Designing a minibinder against gamma-butyrobetaine dioxygenase

The surface of gamma-butyrobetaine dioxygenase covered by this binder comprised a loop bearing a histidine and a tyrosine, the neighbouring strands and loops, and a short helix near the start of the chain. The binder was a helical protein of 91 residues. Its structures and binding outcomes, however plausible, were all computed rather than measured.

Target sequence: MTGPDLPTSADRARPLVITKSDPSRLSIEWADGHRSEFSARRLRDLCPCARCVDELTGRPIHDPTSTAADIETARVALVGHYALSIGFTDGHSTGIYPFVMLRERGSVAGSEGAAPSA

Starting binder sequence: SIREQLEFIFSLLELAEKKLKRLKSKKTLEIIFDILDRVYYMMESVKKMNLSEKEKRMLEEAEYIYYELGGRFAMAAVKKGYGEALLSRNQ

Folding the sequences together gives this model.
């Protein structure tokens, strides 16, 4: 049961608008008014799939220094209403990114100019 | 009634979570996907109704569970080698 001062956690992970301003960036406006921005490089380095993250230890397998400087997303699609599937121009396409994860990790990139500057 | 719809939403979420704990087949994955999809559209329908304060809190709780459980489902599917099946069902 939530208390009377109720920042609902569903709104933190419920996307209202998902925008690709260009092939190298993705932004999400959440129902609670926050915005998250991701470079394609950041998304590639965050990929949670079993080829990129050791399932037992949680340690990265993917080496960020190996990610192409000009990497782009080739495909972005909804999975249900709770995740994104993202494919990249390096041929990596196994990444499924829950919105709860994107909300947790997304405020690191592009925090300057976040929506509620006023 | 609104209460009956909310109670059914919670029962579907509980069923999806139970099946997720035993995700061992493509068929089970498809069932979980369909349950969660049904929950989403039921929640969207209920959201448009004239809800009491208690009913609003129930809906907010259901939405929280939906997004949390959906995320866990998606990650578990990929982790268990059902990533392609998940993407195929999504289309």
């Amino acid at each position: 049961m939530t208390g009377p001062d109720l920042p609902t956690s569903a709104d933190r992970a419920r996307p209202l608008v998902i925008t690709k301003s260009d092939p190298s960036r993705l932004s999400i406006e959440w129902a609670d008014g926050h915005r998250s921005e991701f470079s394609a490089r950041r998304l590639r380095d965050l990929c949670p799939c079993a080829r990129c993250v050791d399932e037992l230890t949680g340690r990265p397998i993917h080496d960020p220094t190996s990610t192409a400087a000009d990497i782009e997303t080739a495909r972005v699609a909804l999975v249900g209403h709770y995740a994104l599937s993202i494919g990249f121009t390096d041929g990596h396409s196994t990444g499924i990114y829950p919105f709860v994860m994107l909300r947790e990790r997304g405020s690191v990139a592009g925090s300057e100019g976040a929506a509620p500057s006023a | 009634s609104i209460r009956e719809q909310l109670e059914f939403i919670f029962s579907l979420l509980e069923l999806a979570e139970k099946k997720l704990k035993r995700l061992k087949s493509k068929k089970t994955l498809e069932i979980i996907f369909d349950i969660l999809d049904r929950v989403y559209y039921m929640m969207e329908s209920v959201k448009k109704m004239n809800l009491s304060e208690k009913e609003k809190r129930m809906l907010e709780e259901a939405e929280y569970i939906y997004y949390e459980l959906g995320g866990r489902f998606a990650m578990a599917a990929v982790k268990k080698g059902y990533g392609e099946a998940l993407l195929s069902r999504n289309q």

At the outset, the binder's L36 in helix 2 and Y66, Y67, F73 and A74 in helix 3 surrounded target Y82, while its Y40, Y41 and Y66 met target H81. Binder helix 4 lay along target L78, V79 and G80. Each variant was made from, and compared with, the best design so far, called the parent sequence. Below, residues belong to the binder unless marked as the target's.

1. Engineered into the parent sequence, Y66F was predicted to preserve binding. In helix 3, Y66 had rested against target H81 and Y82 and hydrogen-bonded to the histidine's backbone. Phenylalanine lost that bond but kept both packing contacts, while D37 gained a hydrogen bond to target H81 and Y67 reached target F99. The hydroxyl appeared dispensable, but the change was not kept.

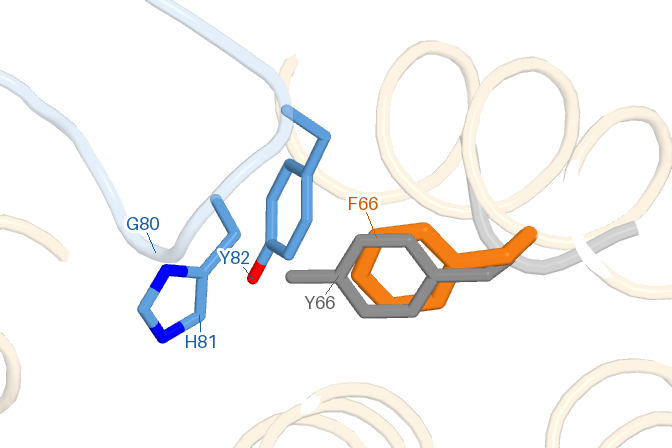
Y66F beside target G80, H81 and Y82, with the old side chain in gray, the new one in orange and target residues in blue. Here and below, any dashes link polar atoms that lie close in one sampled model; the text counts only contacts that most of the models share.

2. The joint effect of L36N and Y66E was a large drop in predicted target engagement. Both original residues had lain against target Y82, and with their replacements the binder could not be placed reliably. Polar groups probably made poor surroundings for that ring, although neither change could be blamed separately. Both were discarded.

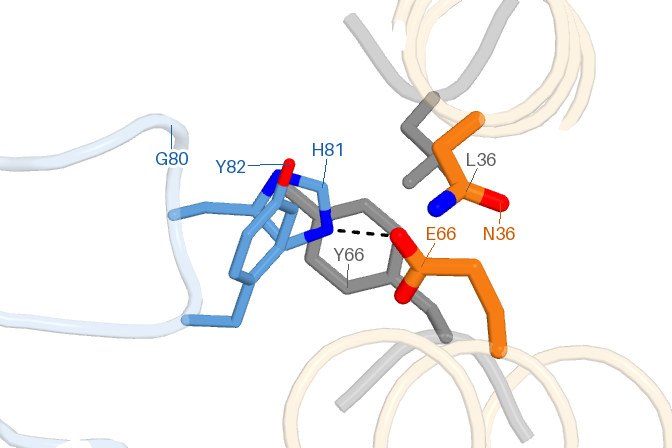
L36N and Y66E with target G80, H81 and Y82.

3. The E60N variant showed better predicted binding. E60, in helix 3, had only grazed target L6, T8 and A10. Asparagine hydrogen-bonded to the backbone of target T8 and A10, and Y64 settled against target T8. A short amide, able both to donate and to accept hydrogen bonds, plausibly suited the backbone at the start of the target helix. This variant became the parent sequence.

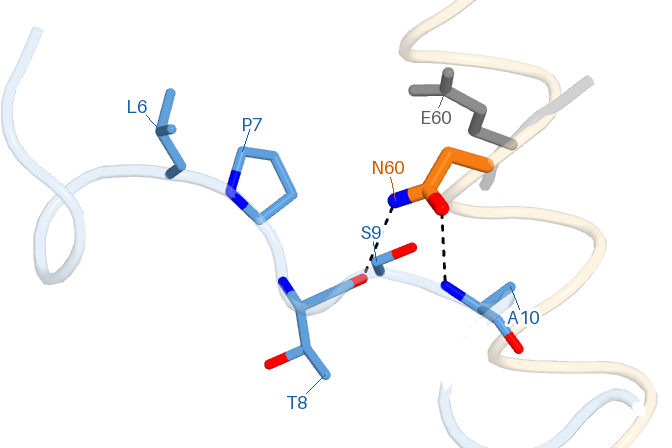
E60N alongside target residues L6 through A10.

4. For K47R and Y64E together, the computed verdict was improved binding. In helix 2, arginine remained near the like charge of target R14 but now also leaned against that residue. In helix 3, E64 exchanged the tyrosine's contact with target T8 for contacts with target S9 and A10, hydrogen-bonding to the serine. Carboxylates often suit the amino end of a helix, though either change could have supplied the gain. Y41 also acquired a hydrogen bond to target H81. Both changes were carried forward.

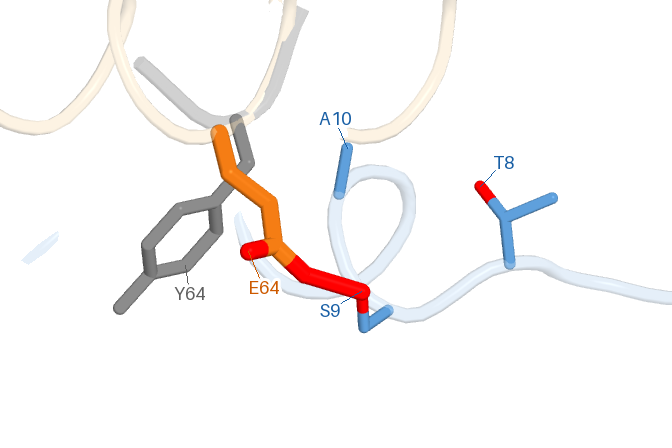
Y64E near target T8, S9 and A10.

5. Applied to this binder, N90W was predicted to be neutral. N90, in helix 4, had touched target V79 and hydrogen-bonded to the backbone of target L78. Tryptophan instead spread across target V79, G80 and Y82, while F33 left target G80 and Y41 lost its bond to target H81. Broader packing may have offset these losses. N90 was retained.

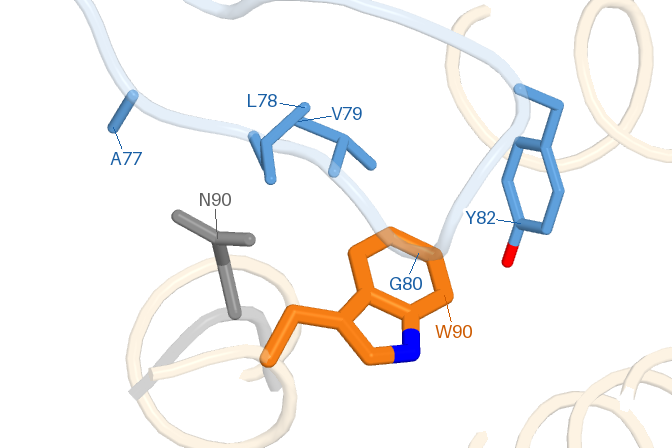
N90W with target A77 through G80 and Y82.

6. With N90V included, the binder was expected to track the parent sequence closely. Valine replaced the backbone hydrogen bond with nonpolar contact along target A77 and V79. Like tryptophan, it suggested that this bond was not essential. The parent sequence stayed as it was.

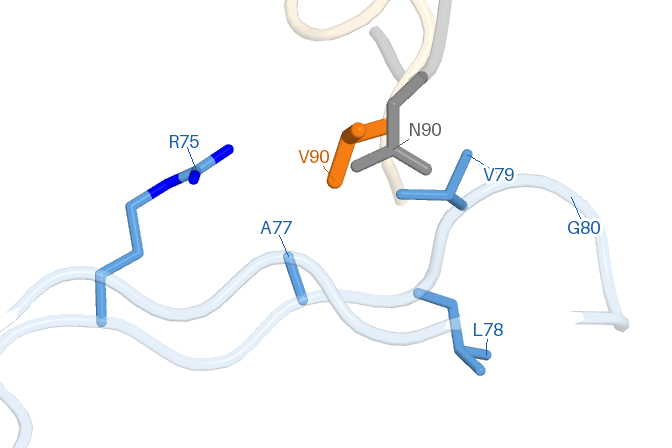
N90V beside target R75 and A77 through G80.

7. Introduced into the parent sequence, R47E loosened predicted binding. Glutamate formed a salt bridge with target R14, where arginine had made close contact despite its like charge. Charge pairing alone would have suggested the opposite result. The lost packing may have mattered more, but the contacts did not settle the question, and R47 stayed.

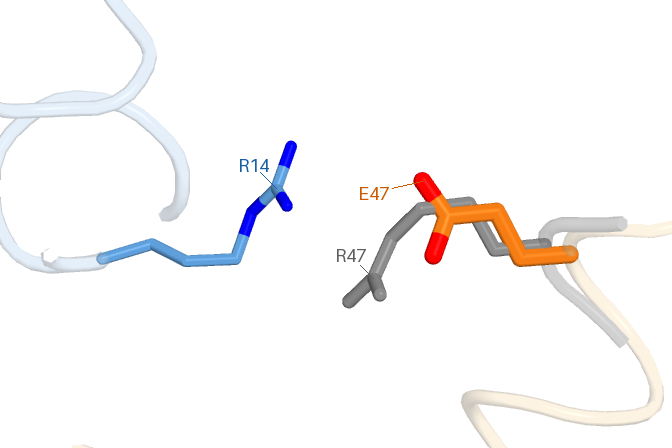
R47E and target R14.

8. The modelled effect of Y40W with A74T was engagement comparable to that of the parent sequence. Tryptophan maintained the helix 2 contact with target H81, while threonine in helix 3 met target I96 and P98 instead of target Y82. Y67 reached target A13, but hydrogen bonds from N60 to target S9 and from Y41 to target H81 disappeared. Gains and losses may have cancelled, and neither change was kept.

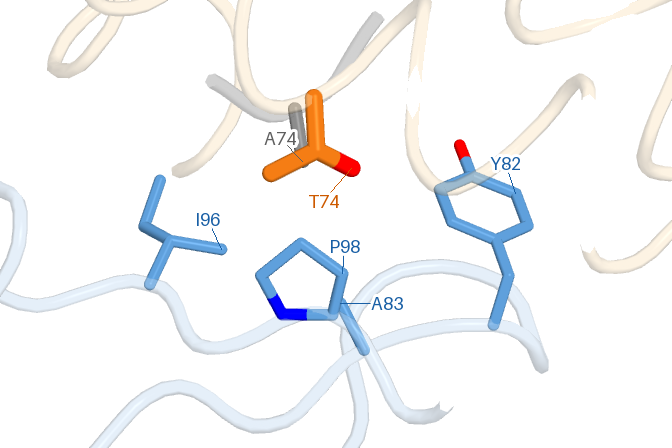
A74T among target Y82, A83, I96 and P98.

9. The Y40D variant showed far poorer predicted binding. Aspartate still touched target H81 and even hydrogen-bonded to it, yet F33 parted from target G80, R47 lost its packing against target R14, and Y41 lost its bond to target H81. A small, charged side chain apparently could not support the surrounding interface as an aromatic ring did. The change was dropped.

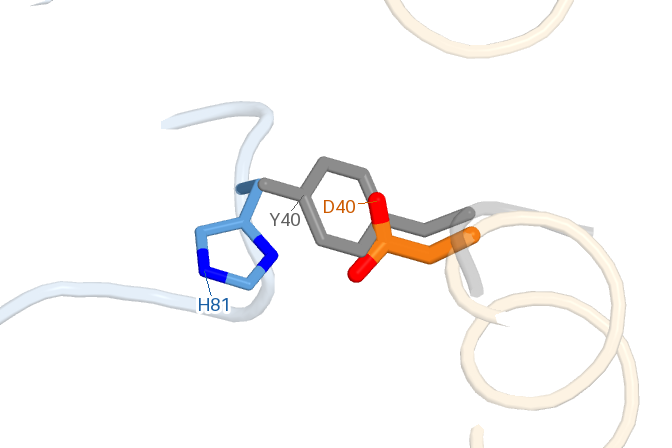
Y40D next to target H81.

10. For E63V combined with Y66E, the computed verdict was much weaker binding. Valine removed a negative charge in helix 3 from beside target D11 but found no lasting contact, and E66 scarcely reached target H81 and Y82. Y41, R47 and N60 also lost interactions. As in variant 2, replacing the ring at position 66 with a carboxylate was a likely cause, though that change was not isolated. Neither change was adopted.

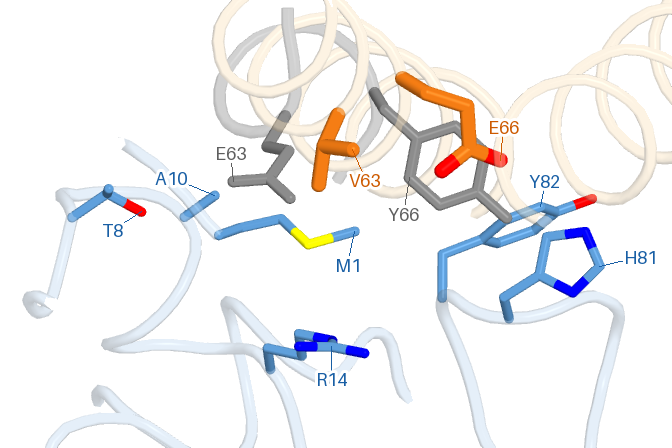
E63V and Y66E with target residues including A10, R14, H81 and Y82.

11. Applied alone, Y66M was predicted to be neutral for binding. Methionine left target H81 and only brushed target Y82. Meanwhile D37 hydrogen-bonded to target H81, Y41 switched from bonding to packing there, and Y67 met target F99. Neighbours seemed able to compensate when the replacement was nonpolar. Y66 remained.

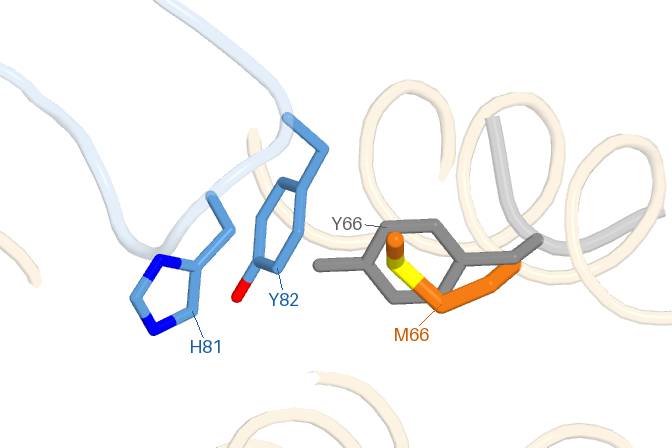
Y66M beside target H81 and Y82.

12. With V78E included, the binder was expected to outbind the parent sequence. Valine in helix 3 had contacted target I96; glutamate kept that contact and extended to target T94, although Y41 lost its hydrogen bond to target H81. No salt bridge appeared, so the benefit may have come from longer reach toward a partly polar patch. This variant became the parent sequence.

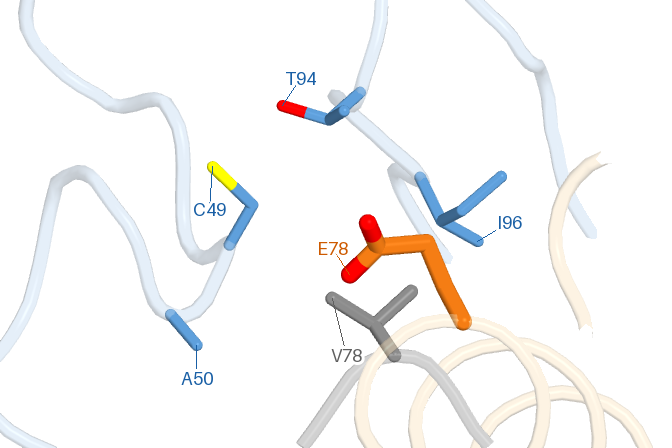
V78E with target C49, A50, T94 and I96.

13. Built into the new parent sequence, Y40F preserved predicted binding. Phenylalanine lay against target H81 as tyrosine had, with no contacts altered elsewhere, which implied that the hydroxyl contributed little. The change was not carried forward.

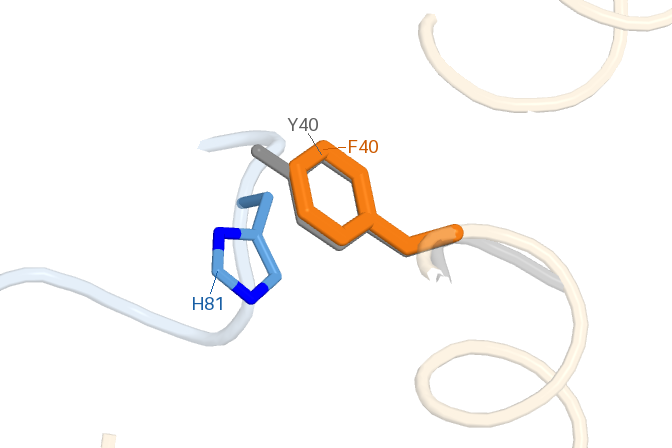
Y40F next to target H81.

14. Y40H left modelled target engagement about level with that of the parent sequence. Histidine also maintained contact with target H81. Read alongside the tryptophan, phenylalanine and aspartate variants, this suggested that position 40 needed a flat ring but tolerated differences in its size and polarity. Y40 was retained.

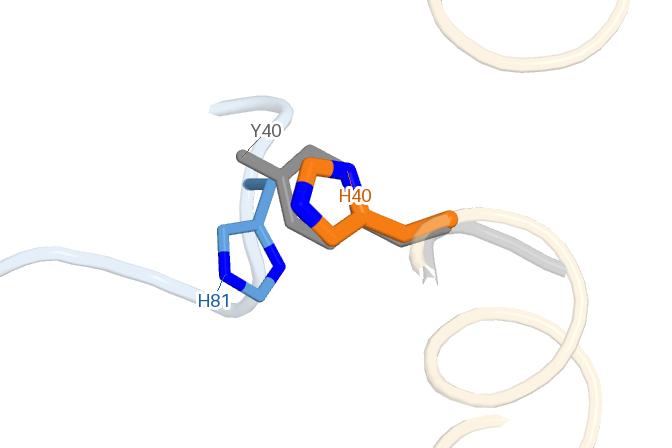
Y40H and target H81.

15. The F73R variant showed poorer predicted binding. Arginine kept this helix 3 position in contact with target Y82 and added a hydrogen bond to it. Y66 and E78 also gained interactions, while N90 lost its bond to the backbone of target L78. The cost of placing a charge among largely nonpolar neighbours may have outweighed the additions, and F73 stayed.

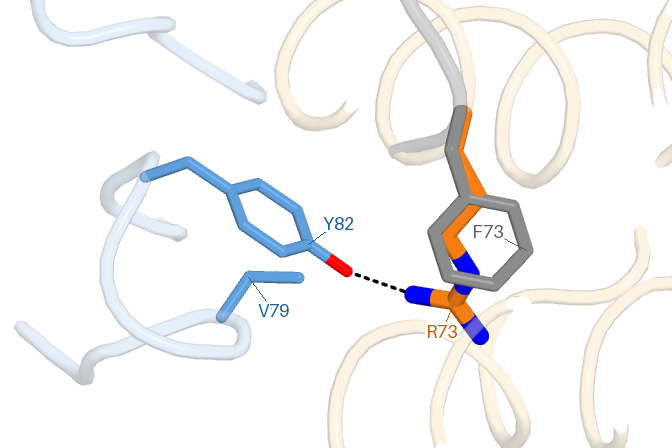
F73R near target V79 and Y82.

16. For Y66M paired with L86F, the computed verdict was worsened binding. M66 touched target Y82 but no longer target H81. In helix 4, leucine had rested on target V79, whereas phenylalanine merely skimmed that stretch. Despite new contacts elsewhere, F73 and A74 both separated from target Y82. Because Y66M had been tolerated in the previous parent sequence, a poor fit of F86, alone or in combination, seemed the likelier cause. Both changes were discarded.

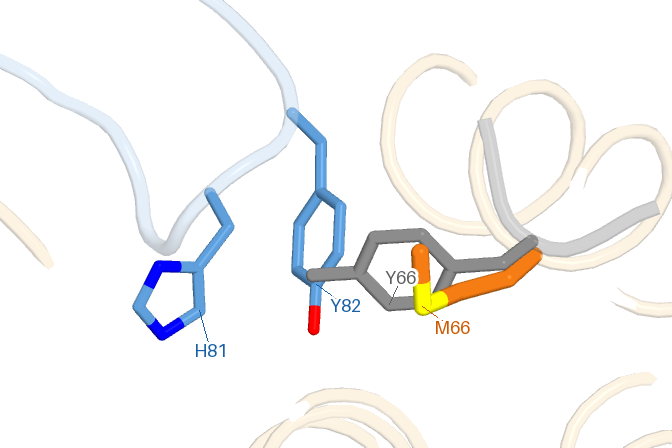
Y66M with target H81 and Y82.

17. Applied together, L36K and D37N were predicted to be highly detrimental to binding. In helix 2, lysine still met target Y82, and position 37 remained at the fringe of target H81. However, the binder shifted, taking Y66 off target Y82 and M75 off target I96. A charge in place of leucine plausibly disturbed the nonpolar cluster, though a contribution from D37N could not be excluded. Neither was kept.

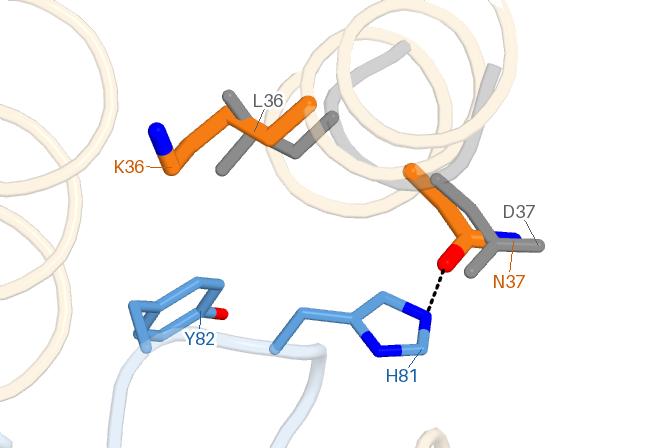
L36K and D37N beside target H81 and Y82.

18. With L87F included, the binder was expected to bind much like the parent sequence. Leucine in helix 4 had made only glancing contact with target R75 and S85, whereas phenylalanine lay against target R75 and A77. Extra packing on this strand seemed to add little, and L87 was retained.

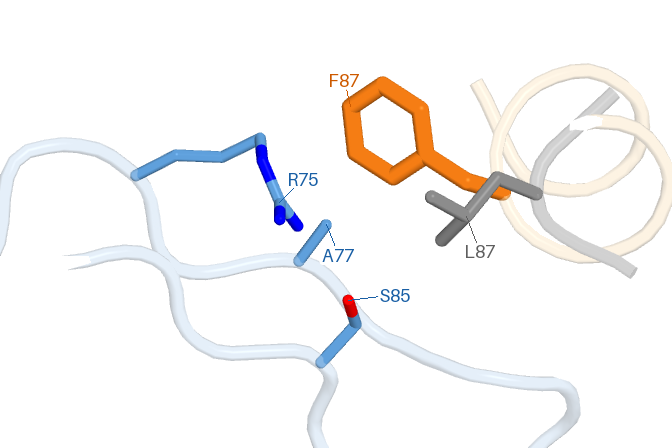
L87F near target R75, A77 and S85.

The best design was variant 12, which carried K47R, E60N, Y64E and V78E. It was predicted to bind far better than the starting design, and its interface was modelled with confidence.

Final binder sequence: SIREQLEFIFSLLELAEKKLKRLKSKKTLEIIFDILDRVYYMMESVRKMNLSEKEKRMLNEAEEIYYELGGRFAMAAEKKGYGEALLSRNQ

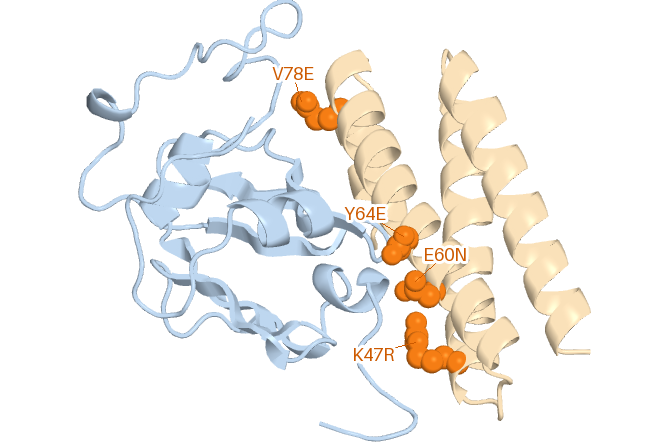
The whole final complex, with the target in pale blue, the binder in pale orange and side chains that differ from the start as orange spheres.

Overall, the predictions favored a nonpolar and aromatic setting for target H81 and Y82. This meant L36 and F73 beside the tyrosine, together with Y67 and a small residue at 74, an aromatic ring at 40, and an aromatic residue or possibly methionine at 66. Around that centre they favored polar side chains of suitable reach: asparagine at 60 for the target backbone, glutamate at 78 for target T94 and I96, and glutamate at 64 together with arginine at 47 for the short target helix. Positions 87 and 90 were tolerant, while leucine was the safer choice at 86.

The predictions disfavored every variant that put a charge at 36, 40, 66 or 73, as well as glutamate at 47. Against this target, they favored preserving the packing around its H81 and Y82 over adding a hydrogen bond at that packing's expense.